# Shaping a minibinder against an archaeal DNA topoisomerase I

A tyrosine in a loop between helices is the landmark of this site on DNA topoisomerase I from Archaea. Nearby, a helix presents a tryptophan, an alanine and a methionine to an 82-residue minibinder. All structures and rankings here come from a model's prediction of the interface, not from measurement.

The target sequence, possibly a single domain: MSCKICGRRAKSEFCRRHEEAYKSILEVYREWQEAMSISWREYLEEIAKNPYSGRWVKDVASYLLSKSAAEEKR

The starting binder: NQFEEEEENYPGEKAGDAPKRAARMLRGLANRVYRRARRLLRSLSGRKAREVRRILRKLRRALRTHPALAYAIAMRILRIIA

Predicted complex (target, then binder):
Amino acid sequence: MSCKICGRRAKSEFCRRHEEAYKSILEVYREWQEAMSISWREYLEEIAKNPYSGRWVKDVASYLLSKSAAEEKR
Amino acid sequence: NQFEEEEENYPGEKAGDAPKRAARMLRGLANRVYRRARRLLRSLSGRKAREVRRILRKLRRALRTHPALAYAIAMRILRIIA
């Protein structure tokens, strides 16, 4: 299979690095909610633009935002 | 092709600490934010003051371990103070 984000070899929807980033996004969201009362979409937007977010989490956040945008066009 | 290593950014929050240089620069921003918020706290009371103090504690903790979160908290405080 190919990673939905970068096209690298993957055993699932994402390659190893993007899968680790995705899990990190899920794990860390609760801490951001408690600190900021931030919605899931706002959280992803902040990760994507934040100068201190890493490359892999930015990739995943951008992917998830683009996927949600496509679904909204219905 | 585009298989070259890209070491432009740290991996996300899980992948490790921010560089010490980036954390130092962020601390400078956060200290300025903290000082301004403390000035505002002198004129606040009750629930509002408690909420500001709680957010400042979260900022201080995040500066040590979660640079991206610390940045986001600092920006939120700047919006509140302005």
């Amino acid at each position: 299979m190919s990673c939905k984000i970068c096209g690298r070899r993957a055993k699932s929807e994402f390659c190893r690095r993007h899968e680790e980033a995705y899990k990190s996004i899920l794990e860390v969201y609760r801490e951001w909610q408690e600190a900021m009362s931030i919605s899931w979409r706002e959280y992803l937007e902040e990760i994507a633009k934040n100068p201190y977010s890493g490359r892999w989490v930015k990739d995943v956040a951008s992917y998830l935002l683009s996927k949600s945008a496509a679904e909204e066009k219905r | 092709n585009q298989f070259e290593e890209e070491e432009e950014n740290y991996p996300g929050e899980k992948a490790g600490d921010a560089p010490k240089r980036a954390a130092r620069m962020l601390r400078g921003l956060a200290n300025r934010v903290y000082r301004r918020a403390r000035r505002l706290l002198r004129s606040l009371s009750g629930r509002k003051a408690r909420e500001v103090r709680r957010i400042l504690r979260k900022l201080r903790r995040a500066l040590r371990t979660h640079p991206a979160l610390a940045y986001a908290i600092a920006m939120r405080i700047l919006r509140i103070i302005a």

At the start, binder A22, L26, P67, A68 and Y71 gather around that tyrosine, target Y52, while binder helix 4 lies across target W32 and M36. Each round makes substitutions in the template, the best binder so far, and is compared with it. Residues belong to the binder unless marked as the target's.

## Helix 4 and the margins of the interface

Round 1. What does F3Q+I73K do, when F3 in helix 1 has no lasting target contact and I73 in helix 4 rests on target M36?

Prediction: The variant ranks far lower, and the model cannot place it with confidence. A charge beside the nonpolar methionine is a plausible cause, though F3Q may contribute.

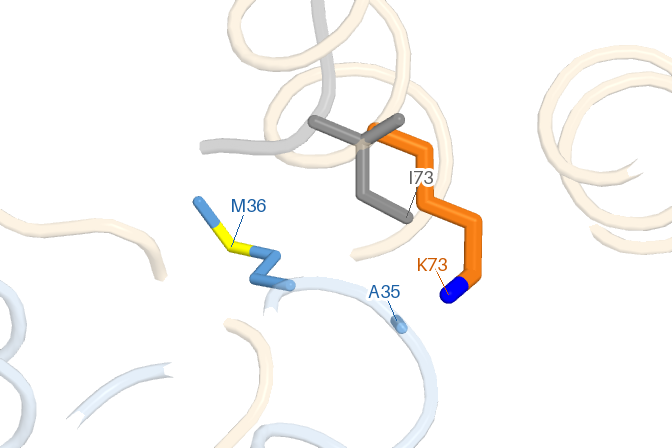
I73K is shown on the template's pose, with the old side chain gray, the new one orange, and target A35 and M36 blue. In every panel, a dashed line is a polar contact in that particular model; the text follows the consensus of the predictions, so the two can differ.

Round 2. Loop residue K14 forms a salt bridge with target E20, and A22 in helix 2 touches target Y52. How does K14T+A22T fare?

Prediction: The rank is about the same. T14 gives up the salt bridge, T22 still meets the tyrosine, and H66 moves its hydrogen bond from target E31 to target W32. That salt bridge appears dispensable.

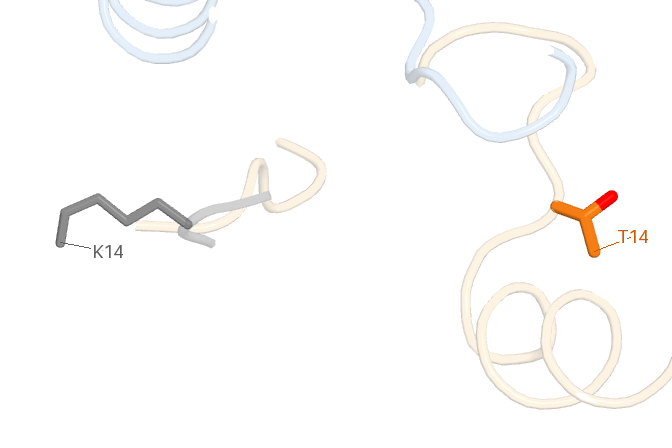
K14T is shown with the old binder overlaid on the new pose and no target residue near enough to draw.

Round 3. Neither G46 nor L63, both in helix 3, keeps contact with the target. What comes of G46S+L63V?

Prediction: The ranking hardly moves, so the template stays. Both new residues remain off the interface, which probably explains the tolerance, although L69 loses touch with target E31.

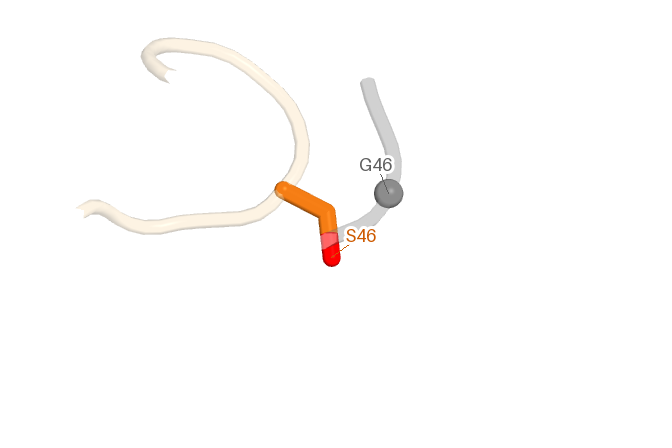
G46S is shown with the old binder overlaid on the new pose and no target residue close by.

## The loop before helix 2

Round 4. In this loop, E8 has no steady partner and E13 only grazes target V28 and V57. What follows from E8Q+E13L?

Prediction: This design ranks higher and becomes the template. The pose shifts, and L13 settles among target I25, V28, I47 and V57, while Q8 brushes target R55. K14 pairs with target E27, and A22 and L26 gain backbone hydrogen bonds with target Y52. Leucine likely suits the nonpolar patch better than a charged glutamate, though the round does not separate the two substitutions.

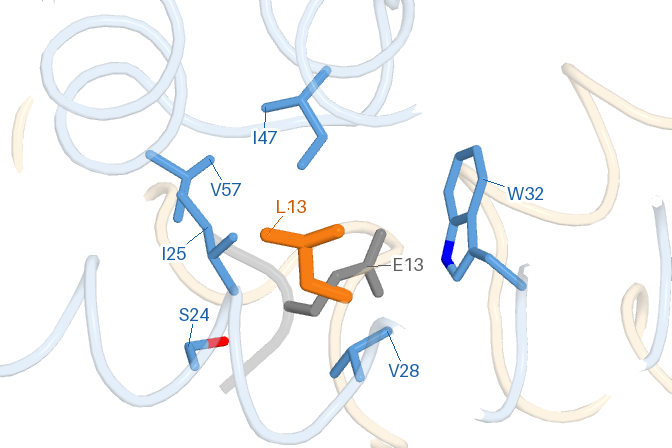
E13L is shown with target S24, I25, V28, W32, I47 and V57.

Round 5. What about A18L+I55L, at a loop position and a helix 3 position that both lack steady target contact?

Prediction: The pair ranks far higher and is carried forward. L18 lies against target Y52, L55 just reaches target A35, and R54 gains a hydrogen bond to that alanine's backbone. The hydrogen bonds from A22 to target Y52 and from H66 to target E31 disappear. Extra nonpolar cover for the tyrosine may help, as may a better seating of helix 3.

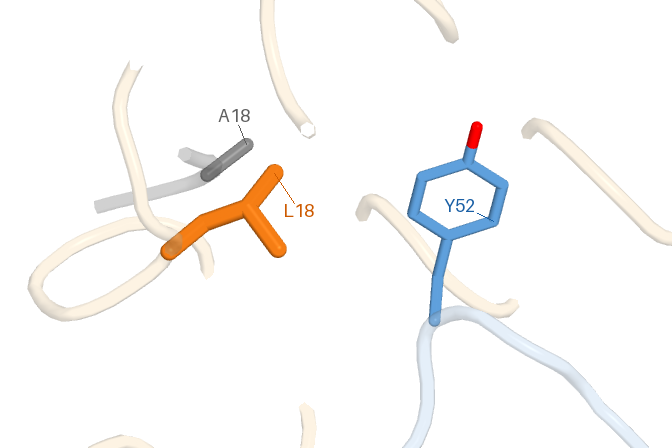
A18L is shown beside target Y52.

## Helix 4 and the nonpolar patches

Round 6. In helix 4, Y71 lies along target N50, P51 and Y52, while R76 touches target M36 and hydrogen-bonds to its backbone. How does Y71W+R76M compare?

Prediction: It ranks far lower. W71 keeps the same neighbors and H66 regains its bond to target E31, but M76 touches target M36 without the hydrogen bond. Methionine's side chain cannot donate one, which may explain the drop, though tryptophan's bulk could also matter.

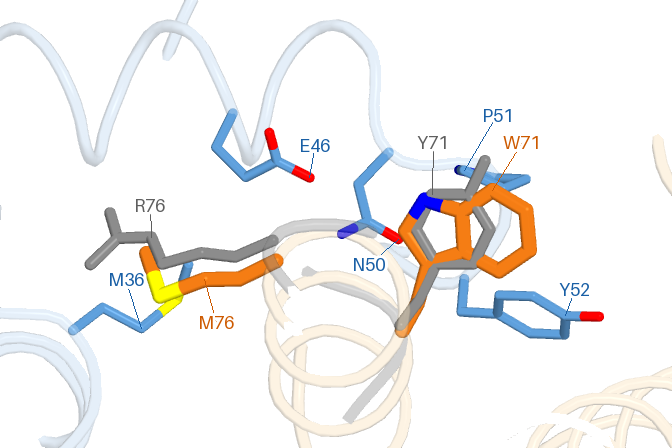
Y71W+R76M is shown with target M36, E46, N50, P51 and Y52.

Round 7. L13 sits among target I25, V28, I47, S53 and V57, and A72 in helix 4 fits against target W32, M36 and E46. What is the effect of L13K+A72T?

Prediction: The design falls far lower, with no reliable pose. Lysine would bring charge into a nonpolar patch, and the branched threonine could crowd a space that fits alanine. Either might suffice.

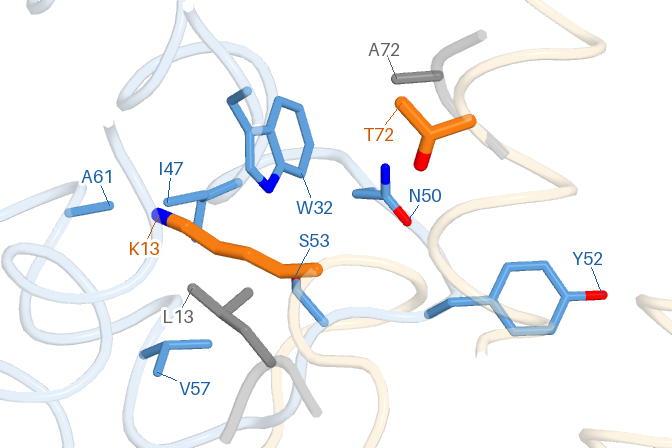
L13K+A72T is shown on the template's pose with target W32, I47, N50, Y52, S53, V57 and A61.

Round 8. Where does N1K+A72N land, given that N1 at the chain's tip skims target P51 and A72 faces target W32, M36 and E46?

Prediction: It lands far lower, and its placement is uncertain. Both variants that enlarge A72 lose a dependable pose, suggesting little room for a bigger, polar side chain, though each carries a second substitution.

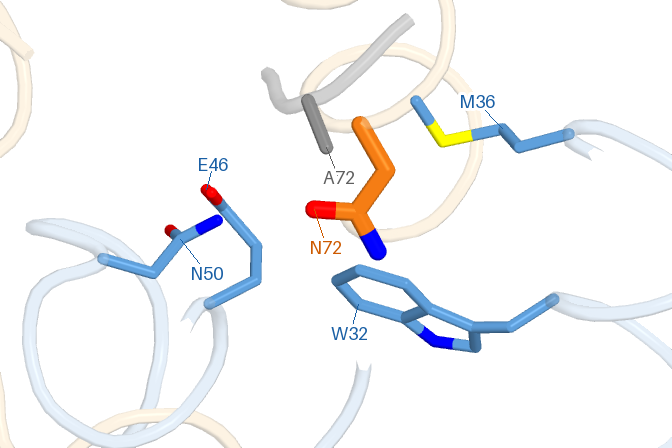
A72N is shown on the template's pose with target W32, M36, E46 and N50.

## Helices 2 and 3 and the neighboring loop

Round 9. Loop residue Q8 lightly touches target R17 and W56, and K58 in helix 3 leans on target A35. What happens with Q8E+K58H?

Prediction: The variant ranks higher and takes over as the template. E8, the starting residue restored, makes a backbone hydrogen bond with target W56, and H58 stays against target A35. The new bond may help, but the contacts do not reveal which substitution matters more.

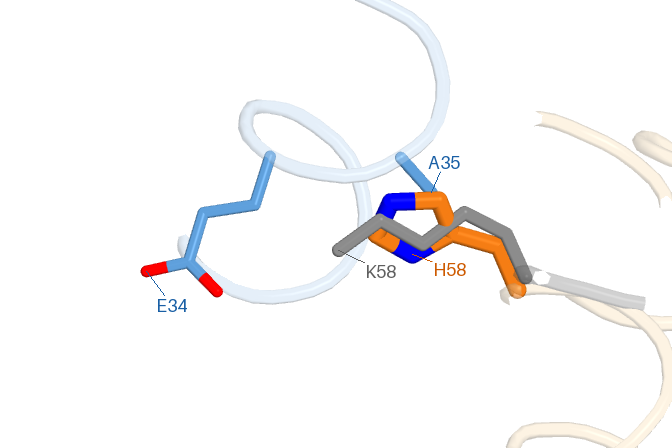
K58H is shown with target E34 and A35.

Round 10. L26 in helix 2 meets target Y52 through both packing and a backbone hydrogen bond, while R54 in helix 3 bonds to the backbone of target E34 and A35. What does L26I+R54M bring?

Prediction: It brings a lower rank. I26 still touches the tyrosine and M54 grazes target A35, but the hydrogen bonds at both positions are gone. Either loss could account for the result.

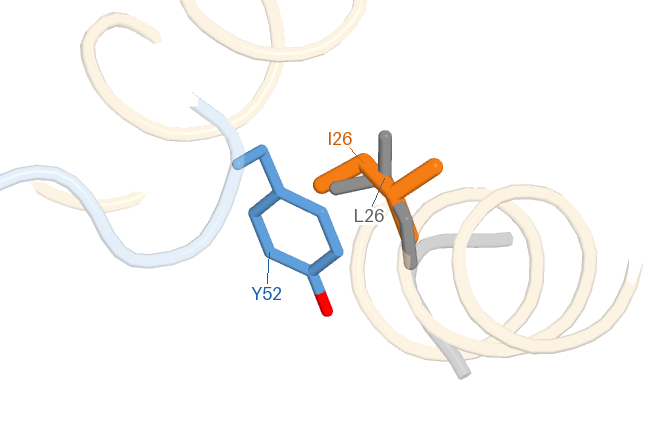
L26I is shown next to target Y52.

Round 11. Loop residue Y10 bonds to the backbone of target Y52 and covers target G54, while L26 engages target Y52 as before. How does Y10F+L26A rank?

Prediction: It comes out lower. F10, lacking the hydroxyl, loses the hydrogen bond and only brushes target G54 and W56. A26 keeps its tyrosine contact but not its bond. P11 now meets target W56, and K14 loses its salt bridge to target E27. A looser hold on the tyrosine's loop is a likely reason.

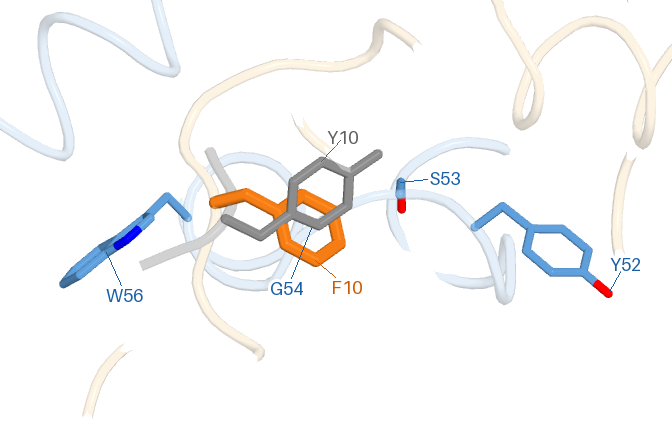
Y10F is shown with target Y52, S53, G54 and W56.

## The ends of the chain and the face over the target's methionine

Round 12. R61 in helix 3 has no steady target partner, whereas R76 touches and hydrogen-bonds to target M36. What results from R61N+R76Y?

Prediction: The result is a lower rank. N61 remains off the target, and Y76 rests on the methionine without bonding to it. L13 gains a backbone bond with target S24, but Y10 loses its bond and L69 leaves target E31 and A35. An aromatic ring seems an incomplete substitute for the arginine.

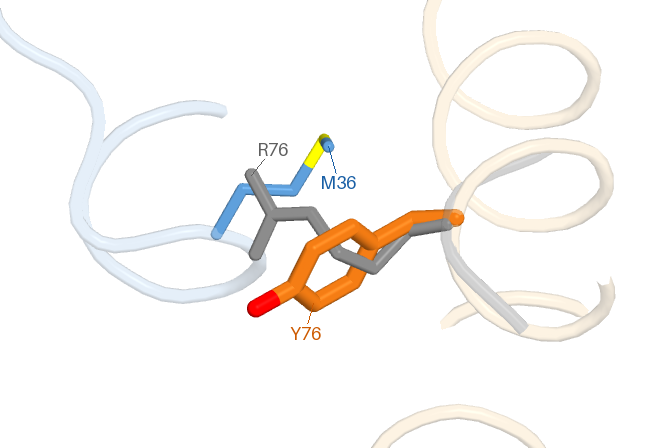
R76Y is shown beside target M36.

Round 13. With loop residue N9 hydrogen-bonded to target R17, and R76 to the backbone of target M36, what does N9E+R76V do?

Prediction: This pair ranks far lower. E9 finds no steady partner despite a charge that could complement target R17, V76 scarcely reaches the methionine, and F3 comes off target Y52. Valine is probably too short and offers no side-chain hydrogen bond, though the loss at position 9 may count too.

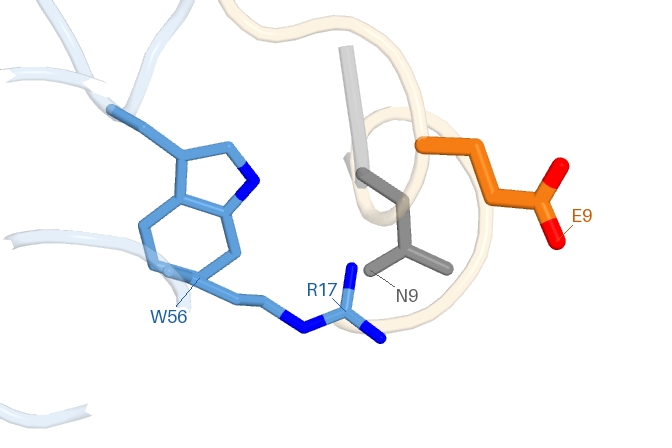
N9E is shown with target R17 and W56.

Round 14. In this template, N1 touches target P51 and bonds to the backbone of target N50, P51 and S53, while A22 just reaches target Y52. How does N1H+A22L turn out?

Prediction: It ranks lower. L22 makes fuller contact with the tyrosine, but H1 lets go of the target. F3, H66 and L69 also lose some packing, although H66 gains a bond to target E31. The terminal asparagine's bonds may be worth more than the added leucine contact.

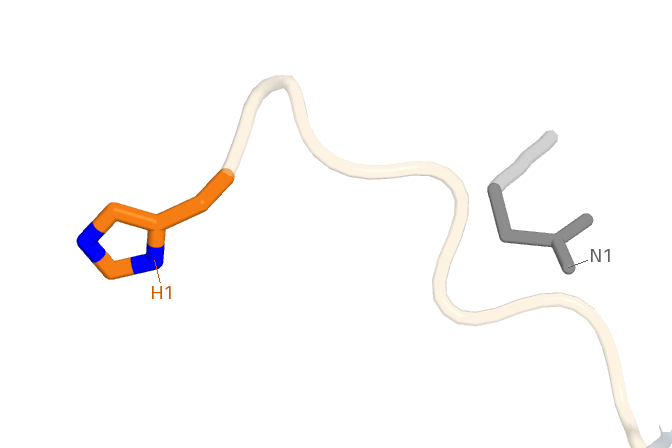
N1H is shown with the old binder overlaid on the new pose and no target residue within drawing range.

Round 15. I73 and R76 both lie against target M36, with R76 also bonded to its backbone. What comes of I73Y+R76L?

Prediction: The ranking drops far lower. Y73 spans target A35 and M36, while L76 hardly meets the methionine. R54 and H58 lose their contacts with target A35, and A68 leaves target Y52, though N9 gains contact with target W56. The bulky ring may displace helix 3, compounding the lost arginine bond.

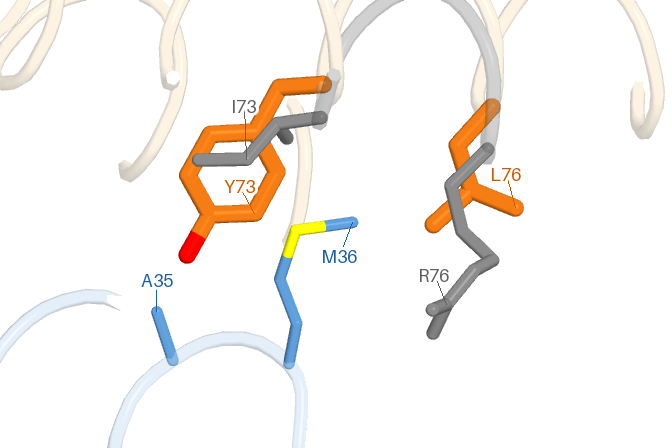
I73Y+R76L is shown with target A35 and M36.

Round 16. R54 bonds to the backbone of target E34 and A35, and L69 in helix 4 nestles among target E31, W32, A35 and M36. Where does R54D+L69F stand?

Prediction: It stands far lower. D54 has no steady target contact. F69 keeps the leucine's neighbors, but F3, H66 and A68 lose contact with target Y52, E31 and W32, respectively. Aspartate cannot donate hydrogen bonds to backbone carbonyls as arginine does, and the larger ring may disturb nearby packing.

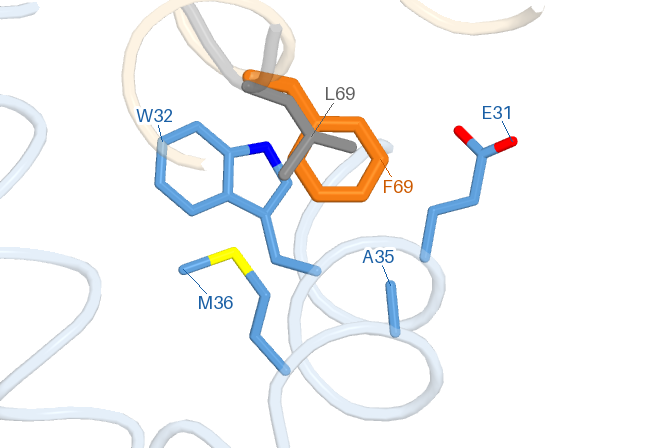
L69F is shown with target E31, W32, A35 and M36.

## The whole interface

The best design is the template from round 9, which carries E13L+A18L+I55L+K58H relative to the start. It ranks far higher than the start, and its interface is predicted with confidence.

Its sequence: NQFEEEEENYPGLKAGDLPKRAARMLRGLANRVYRRARRLLRSLSGRKAREVRRLLRHLRRALRTHPALAYAIAMRILRIIA

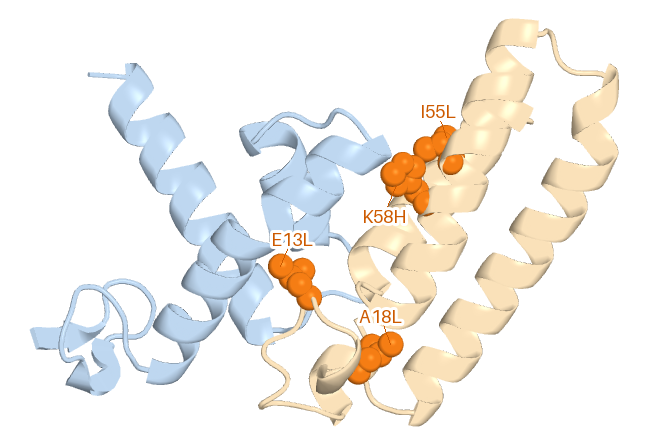
The final complex is shown with the target pale blue, the binder pale orange and the side chains that differ from the start as orange spheres.

What does this target want from a binder? Because substitutions come in pairs, preferences at single positions are inferences. The predictions favor leucine at 13, on the patch formed by target I25, V28, I47 and V57, and nonpolar or aromatic cover for target Y52 from F3, L18, L26 and Y71. Over target W32 and M36, they favor a close-fitting helix, with small A68 and A72 beside aliphatic L69 and I73. H58 rests on neighboring target A35.

Around this core, the predictions favor side chains that hydrogen-bond to the target's backbone: arginines at 54 and 76 for target E34 to M36, and N1 and Y10 for the tyrosine's loop. They disfavor designs with charge at 13 or 73, larger side chains at 72, aromatic rings at 69 or 73, or any of the tested replacements for R54 and R76.